The target was a ferredoxin from Terriglobia.

Target sequence: MSAAASRARRPTAKTGASTIHKIELDTPDGRHTIECEDSEFVWNAAARAGLRLPSICHQGRCLTCAAKLLKGEVDQAAAVSYFEADRAAGFTLLCTARPRTDLVIETHQQDAMRKHRQAEGLPAPYA

Starting nanobody, numbered sequentially along the chain: QVQLQESGGGLVQAGGSLRLSCAASGRTRHIYLMGWYRQAPGKERELVATITNYGGAEYADSVRGRFTIARDNAKNTVYLQMNSLNPEDTAVYYCNAVRYSFRTGRDYNYWGQGTQVTVSS

Co-folded model of the target and the binder:
């Protein structure tokens, strides 16, 4: 049935098709690999895959979701409080990070990011 | 440029134990995986174990339960504890590190020179 063929076709959103990236998460509880669309925040993709990563604000402000980006590239445009010095030092805020490539991420880096912020004279309200 | 220095190989009787060490130095920033591979004469190099920076370990089925990989992040050193050795474990053991370069966008594999492990029956 040609109608079944159109129904079987995967629903694509827009003409710019989403790209699915593989995200390797190195966590204190083990290593995990998840899939994350380039339009999706990494934290949300992890939650959808059943992982419980740290978060509170989901606005890229509180640093609870801080991680180190060990491989790849993210878009942090959605973050309220993310600075070029953070990117240069290899930090990412997972709650507002969209992948541009496959990623390798070392999670649970809030303390390290707060120390980095303090060393740079950037907002680090609790050290 | 990552340098890997292996040690701890040698001759041991079947049933015995050895511990291998691999110290990483140089540009170790963005190393995201380290591990051990081995190559017996006439065979291809095969994975033995890998470990992530937080210590997430994976093992080849042939060594699971007998070998333990661990790391000391302060020293950038990875260890392979090999217990219950048998003659089939005889091989040159190579340390491996995988580093990502943000400048080139590529993974680079670094290898040690290898350390011989010989298990006599």
């Amino acid at each position: 049935m040609s109608a079944a063929a159109s129904r079987a076709r995967r629903p694509t959103a827009k003409t710019g098709a989403s790209t699915i990236h593989k995200i390797e998460l190195d966590t204190p509880d083990g290593r995990h690999t998840i899939e994350c669309e380039d339009s999706e925040f990494v934290w949300n993709a992890a939650a959808r895959a059943g992982l419980r990563l740290p978060s509170i604000c989901h606005q890229g402000r509180c640093l609870t979701c801080a991680a180190k980006l060990l491989k790849g590239e993210v878009d942090q445009a959605a973050a309220v409080s993310y600075f070029e010095a953070d990117r240069a030092a290899g930090f990412t805020l997972l709650c507002t990070a969209r992948p541009r490539t496959d990623l390798v991420i070392e999670t649970h880096q809030q303390d390290a990011m707060r120390k980095h912020r303090q060393a740079e004279g950037l907002p680090a309200p609790y050290a | 440029q990552v340098q890997l220095q292996e040690s701890g190989g040698g001759l041991v009787q079947a049933g015995g134990s050895l511990r291998l060490s691999c110290a990483a130095s140089g540009r170790t920033r963005h190393i995201y995986l380290m591990g051990w591979y081995r190559q017996a004469p006439g065979k291809e190099r095969e994975l033995v174990a890998t470990i992530t920076n937080y210590g997430g370990a994976e093992y080849a089925d042939s060594v699971r339960g007998r070998f333990t990989i661990a790391r000391d992040n302060a020293k950038n050193t990875v260890y392979l504890q090999m217990n219950s050795l048998n003659p089939e474990d005889t091989a040159v053991y190579y340390c491996n590190a995988v580093r990502y370069s943000f400048r080139t966008g590529r993974d680079y594999n670094y290898w040690g020179q290898g350390t011989q492990v010989t298990v006599s029956s």

The structures and binding outcomes described here were all computed, and none was measured.

## Step 1

I31→T + L33→S + D107→P ranked far worse than the starting nanobody, which remained the working design. Binder D107, in CDR3, had formed a salt bridge with target K71, while I31 and L33 in CDR1 had only grazed the target. The variant could not be placed reliably. Proline removes the charge and restricts the backbone, making it a plausible cause, though its effect was not isolated.

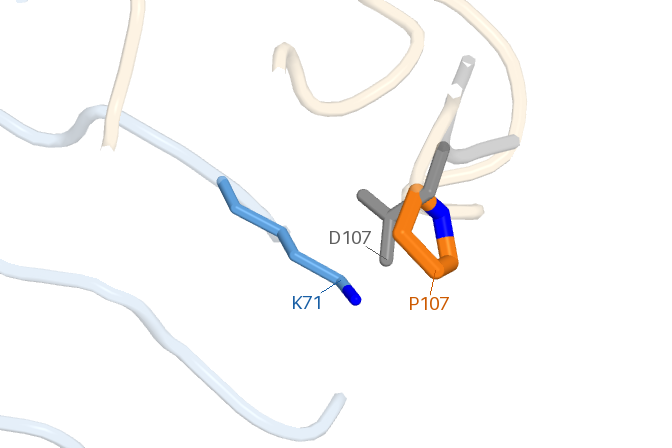
D107→P beside target K71, overlaid on the earlier pose, with the old side chain gray, the new one orange and the target blue. Dashes in these pictures mark polar contacts in a single prediction; some don't hold up in repeat predictions, and the text doesn't count them.

## Step 2

With T52→R + N53→R + Y54→N, predicted affinity decreased sharply. These CDR2 residues had all hydrogen-bonded to target D26. Binder N53 had also bonded to target E106, and Y54 had lain against target D26 to P28, E106 and T107. No credible binding mode remained. Long arginines may have crowded this closely fitted patch, and asparagine could hardly cover the same surface as an aromatic ring.

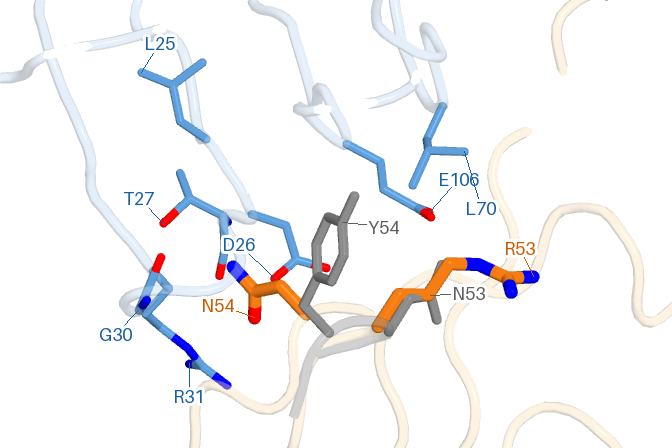
Y54→N + N53→R on the earlier pose, near target D26, T27 and E106.

## Step 3

N53→R + Y54→N + F102→Y also ranked far worse, and the model gave no dependable complex. Binder F102 had rested on target L69, L70 and K71. Keeping binder T52 this time did not save the interface, which suggests that one or both of the changes shared with step 2 were damaging.

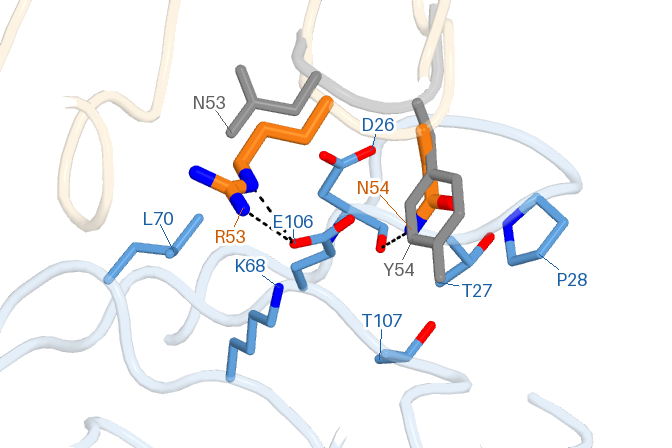
Y54→N + N53→R with target D26, P28, E106 and T107.

## Step 4

Y54→W + G56→N + F102→Y increased predicted affinity and became the working design. Binder W54 kept the backbone hydrogen bond to target D26 and the bond to the T107 backbone. It gave up tyrosine's bonds to target H108 and Q109, and its larger ring lay against D26, T27, P28 and H108.

Binder G56 had offered only a backbone bond to target R31. The N56 amide, which can both donate and accept hydrogen bonds, engaged target D26 and the backbone of T27 and G30. Binder Y102 traded phenylalanine's leucine contacts for a bond to the target G72 backbone.

Elsewhere, binder H30 gained a bond to the target L70 backbone and N53 settled against target E106, while T50 lost its bond to target R31 and E58 its packing there. The new polar contacts may explain the gain, but no single change can be credited.

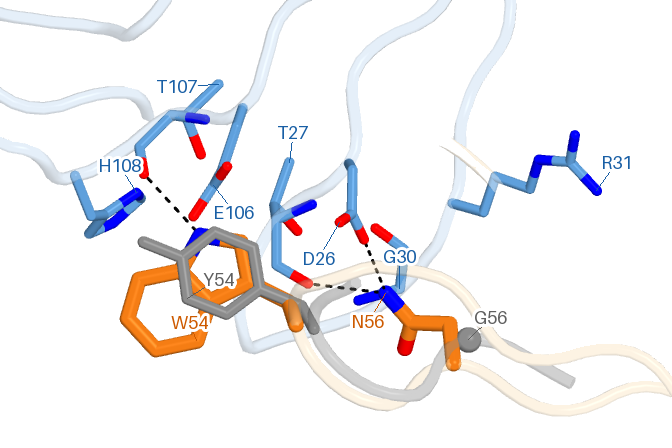
Y54→W + G56→N among target D26, T27, G30, R31 and H108.

## Step 5

Predicted affinity was lower after Y32→F + Y100→N, and the pair was dropped. Binder F32 still touched target L70, K71 and V104, and N100 still met K71. The unchanged binder Y102, however, lost its hydrogen bond and packing with target G72. One reading is that a large ring at position 100 helps position CDR3, although the missing hydroxyl at 32 could also have mattered.

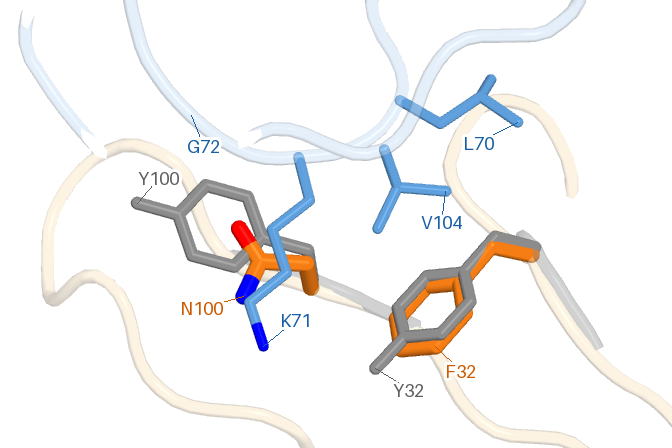
Y32→F + Y100→N beside target L70, K71, G72 and V104.

## Step 6

N53→Q + N56→G ranked far worse than the working design, with no trustworthy placement. Glycine removed the amide that had bonded to target D26, T27 and G30, and glutamine lengthened the side chain that had met target E106. Since the starting nanobody had docked with G56, the extra length at 53 is suspect, though N56 may have become more important alongside W54.

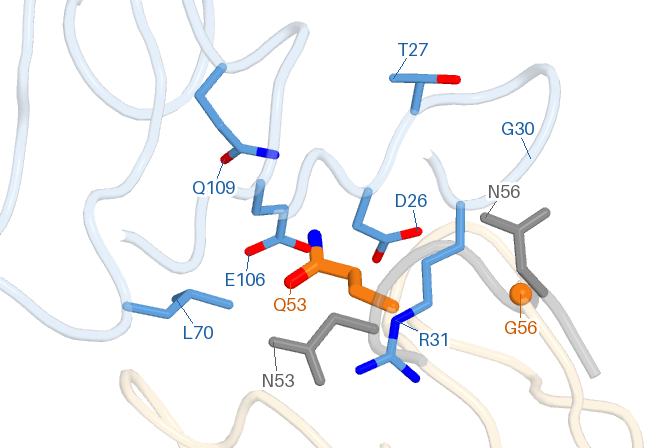
N53→Q + N56→G with target D26, T27, G30 and E106.

## Step 7

R99→Q + T104→S ranked better, and both changes were carried forward. Neither CDR3 position made a lasting contact with the target before or after, and binder H30 lost its bond to the target L70 backbone. The changes removed a positive charge and a methyl group, but the contacts do not explain the improvement.

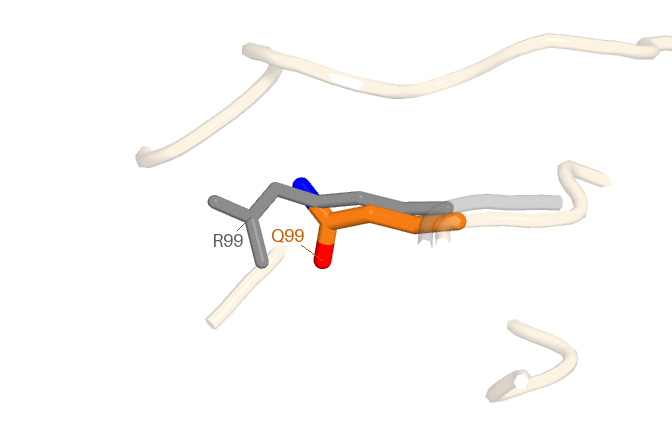
R99→Q, with no target residue near enough to be drawn.

## Step 8

W54→Y + N56→K brought a large decrease in predicted affinity and left the binding mode unresolved. Tyrosine had already served at binder position 54, so lysine is the likelier cause. It replaced a compact amide bonded to target D26 and the nearby backbone with a long, positive side chain next to target R31.

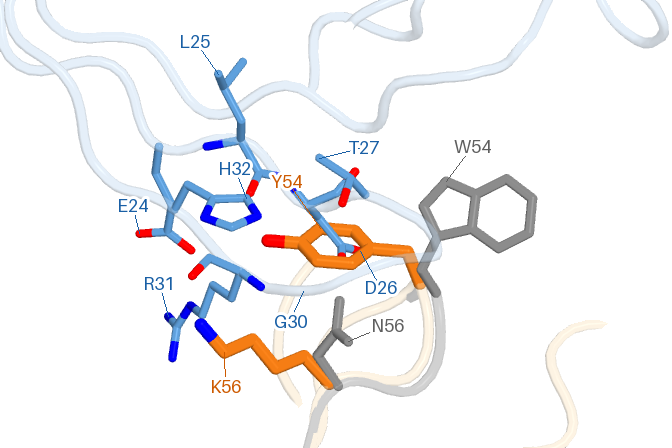
W54→Y + N56→K superimposed on the earlier pose, near target D26, T27, G30 and R31.

## Step 9

The variant L33→F + N56→T + Y102→W ranked far worse. It had no reliable pose, so only the old contacts offer clues. Threonine is polar, but may be too short to span target D26, T27 and G30 as binder N56 had. Tryptophan lacks the hydroxyl of binder Y102, which had bonded to target G72, and F33 added bulk near target R31.

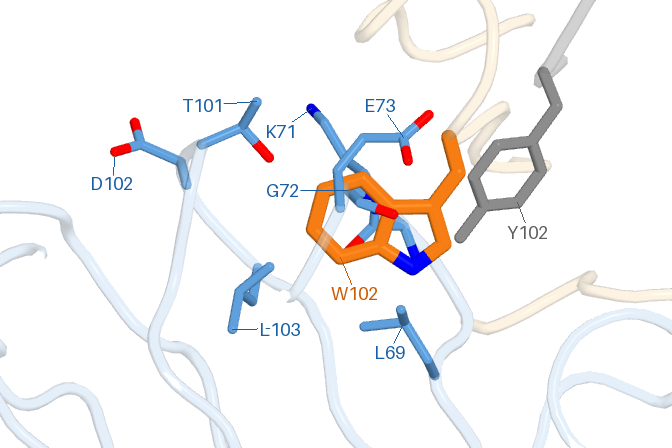
Y102→W on the earlier pose, beside target L69, K71, G72 and E73.

## Step 10

Predicted affinity was much lower for L33→I + Y100→L + D107→V, and no convincing complex emerged. Target K71 had been held by packing from binder Y100 and a salt bridge from D107. An aromatic ring and a carboxylate suit lysine's hydrocarbon stem and charged tip, so replacing both with aliphatic groups probably weakened that hold.

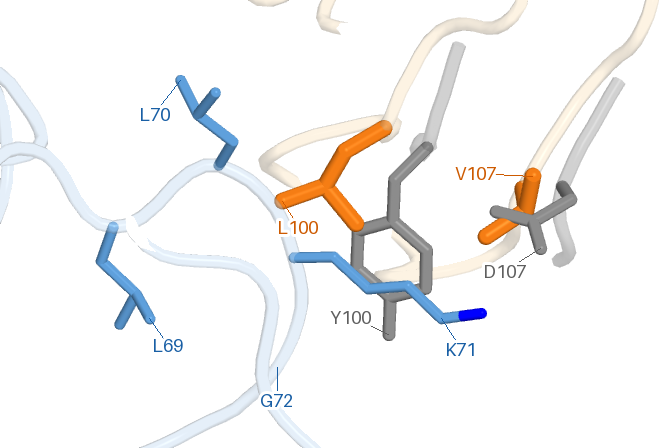
Y100→L + D107→V overlaid on the earlier pose, with target L69 to G72.

## Step 11

L33→F + D107→R ranked far worse, leaving the nanobody's position uncertain. Arginine put a positive charge where binder D107 had paired with target K71, plausibly turning attraction into repulsion. L33→F had also been present in step 9, however, so its bulk remains another explanation.

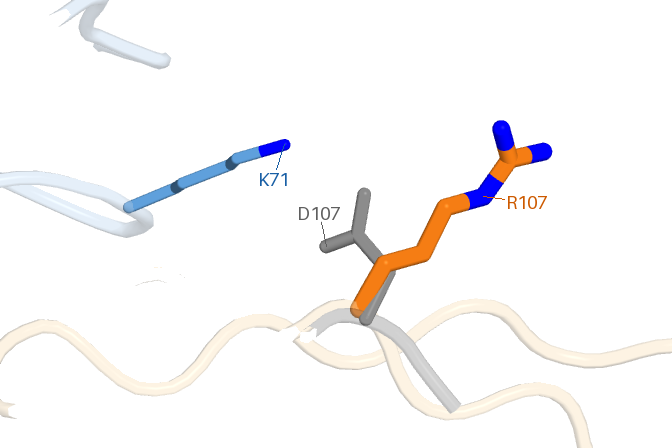
D107→R beside target K71, placed on the earlier pose.

## Step 12

After H30→F + Y32→V, predicted affinity decreased steeply. Binder Y32 had covered target L70, K71 and V104, while H30 had only brushed L69 and L70. The variant could not be docked with confidence. Although both new residues are hydrophobic, valine probably lacks the reach to cover that patch as a ring does.

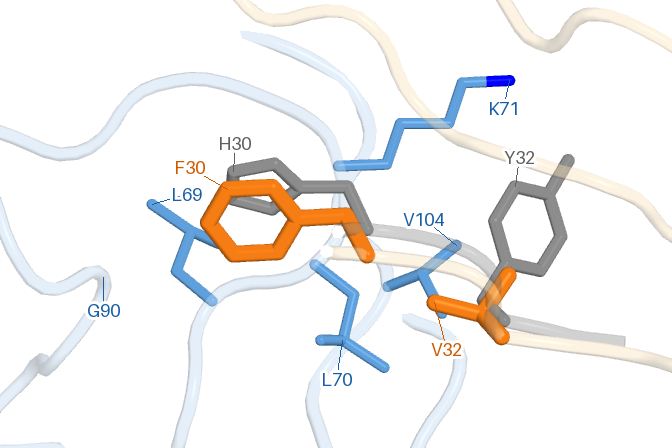
H30→F + Y32→V on the earlier pose, near target L69, L70, K71 and V104.

## Step 13

N56→K + E58→D + Y100→F ranked far worse and yielded no dependable structure. The latter changes were conservative, keeping an acid near target R31 and a ring for target K71. As in step 8, exchanging the hydrogen-bonding amide of binder N56 for lysine seems the most likely cause.

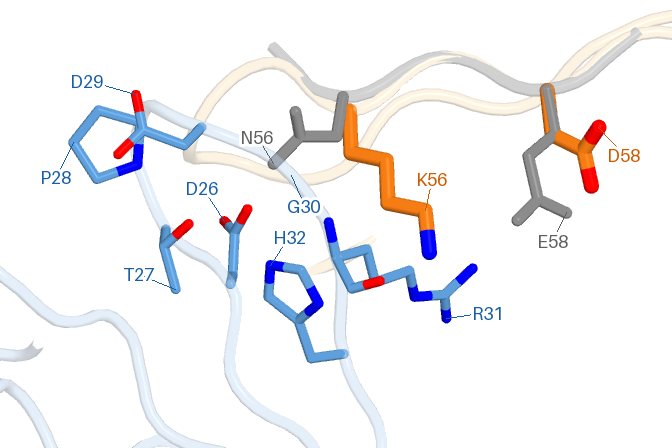
N56→K + E58→D superimposed on the earlier pose, along target D26 to H32.

## Step 14

L33→F + T52→L + Y102→W gave much lower predicted affinity, with no clear binding mode. Binder T52 had fitted against target D26 and R31 and hydrogen-bonded to D26, which a leucine side chain cannot do. The other changes had both appeared in step 9, so the loss cannot be assigned to position 52 alone.

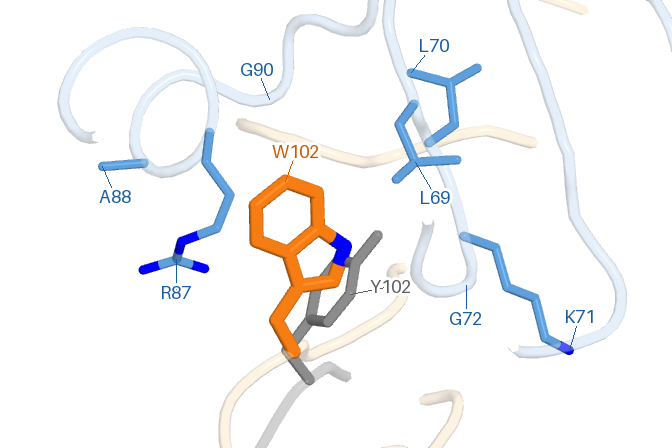
Y102→W with target L69, L70, K71 and G72.

## Step 15

R29→K + N56→Y + D107→A ranked far worse, so the working design was still that of step 7. Binder R29 had contacted target A88 and A89, N56 had bonded to D26 and the adjoining loop, and D107 had paired with K71. No reliable new contacts could be read. A bulky ring at 56 and the missing charge at 107 are both plausible causes.

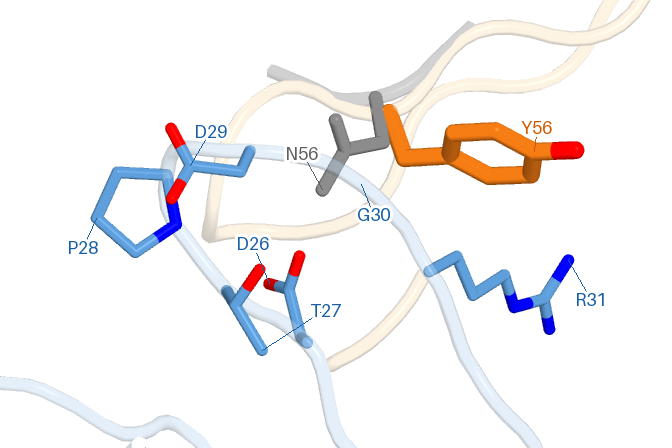
N56→Y on the earlier pose, beside target D26 to R31.

## Step 16

Predicted affinity was higher with R29→T + Y100→W + R106→E, which became the working design. Binder T29 gave up the contacts with target A88 and A89, suggesting that they were dispensable. Binder W100 lay against target K71 as tyrosine had, and binder position 106 had no persistent contact in either form. The broader ring, or a less positive binder near that lysine, may have helped, but the changes were not tested separately.

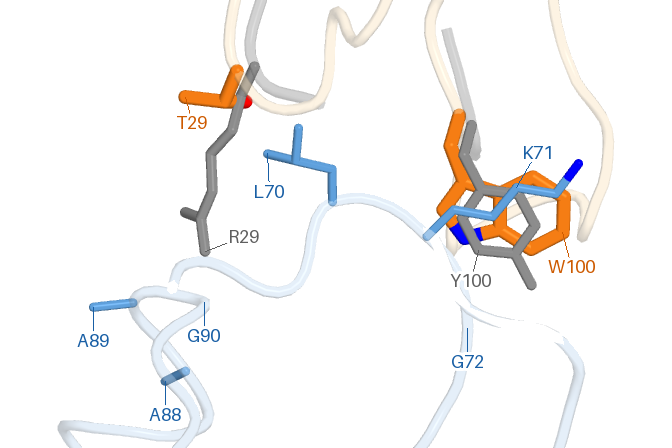
Y100→W + R29→T with target K71, G72, A88 and A89.

## Step 17

T52→R + W100→Y + Y102→F ranked far worse and was not kept. Binder R52 gained a salt bridge with target E24, but lost threonine's hydrogen bond to D26 and brought its positive charge close to target R31. Binder Y100 still rested on target K71, while F102 returned to L69, L70 and K71 without the G72 bond. Both aromatic residues had been tolerated earlier, which points toward R52, although undoing those changes may have added to the loss.

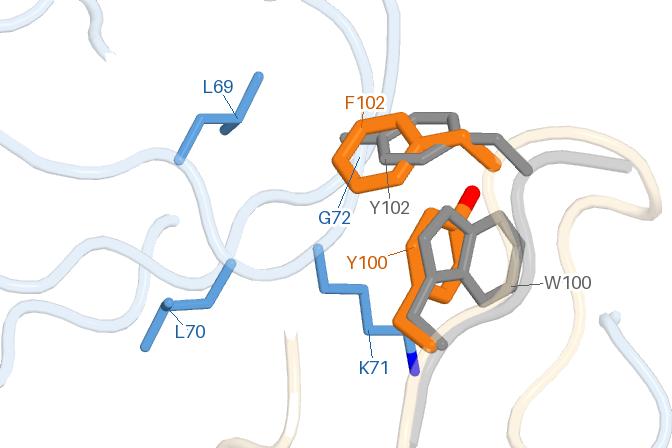
W100→Y + Y102→F beside target L69 to G72, with the old binder overlaid on the new pose.

## Step 18

Y32→I + T52→R + D107→V greatly decreased predicted affinity, and the model found no reliable placement. The changes removed the ring covering target L70 and V104, the threonine bonded to D26 and the acid paired with K71. Each position had been changed in earlier losing variants, and disturbing them together probably weakened both main contact patches.

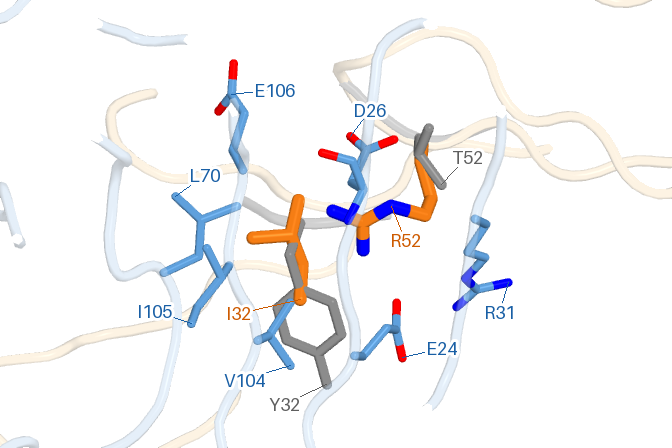
Y32→I + T52→R on the earlier pose, near target E24, D26, R31, L70 and V104.

## The final design

The best design was that of step 16, which ranked far better than the start and had a confidently predicted interface. It carried R29→T + Y54→W + G56→N + R99→Q + Y100→W + F102→Y + T104→S + R106→E.

Final sequence: QVQLQESGGGLVQAGGSLRLSCAASGRTTHIYLMGWYRQAPGKERELVATITNWGNAEYADSVRGRFTIARDNAKNTVYLQMNSLNPEDTAVYYCNAVQWSYRSGEDYNYWGQGTQVTVSS

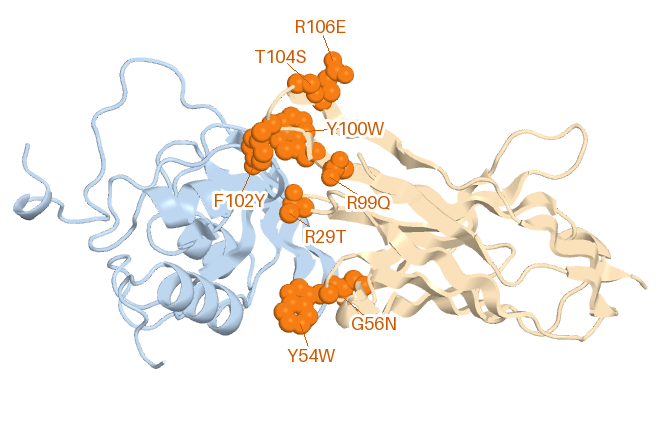
The final complex, with the target pale blue, the binder pale orange and side chains that differ from the start as orange spheres.

## What the target wants

The predictions favored a binder that held two patches, although every preference was inferred from changes made in groups. Around target D26 to R31, they favored compact polar side chains and one large ring in CDR2. Binder T52 bonded to target D26, N53 to target D26 and E106, and N56 to D26 and the loop backbone, while W54 lay against target P28 and H108. Binder E58 added a salt bridge with target R31.

Around target L70 to G72, they favored aromatic residues and an acid: binder Y32 over target L70 and V104, W100 against K71, Y102 bonded to the G72 backbone, and D107 paired with K71. Binder H30 also bonded to the target L70 backbone in the final model.

The predictions argued against long or positive side chains at binder positions 52, 53 and 56, against replacing N56 or D107, and against losing the rings at 32, 54 and 100. Variants with W102 or a replacement for L33 also ranked far worse, though always alongside other suspect changes.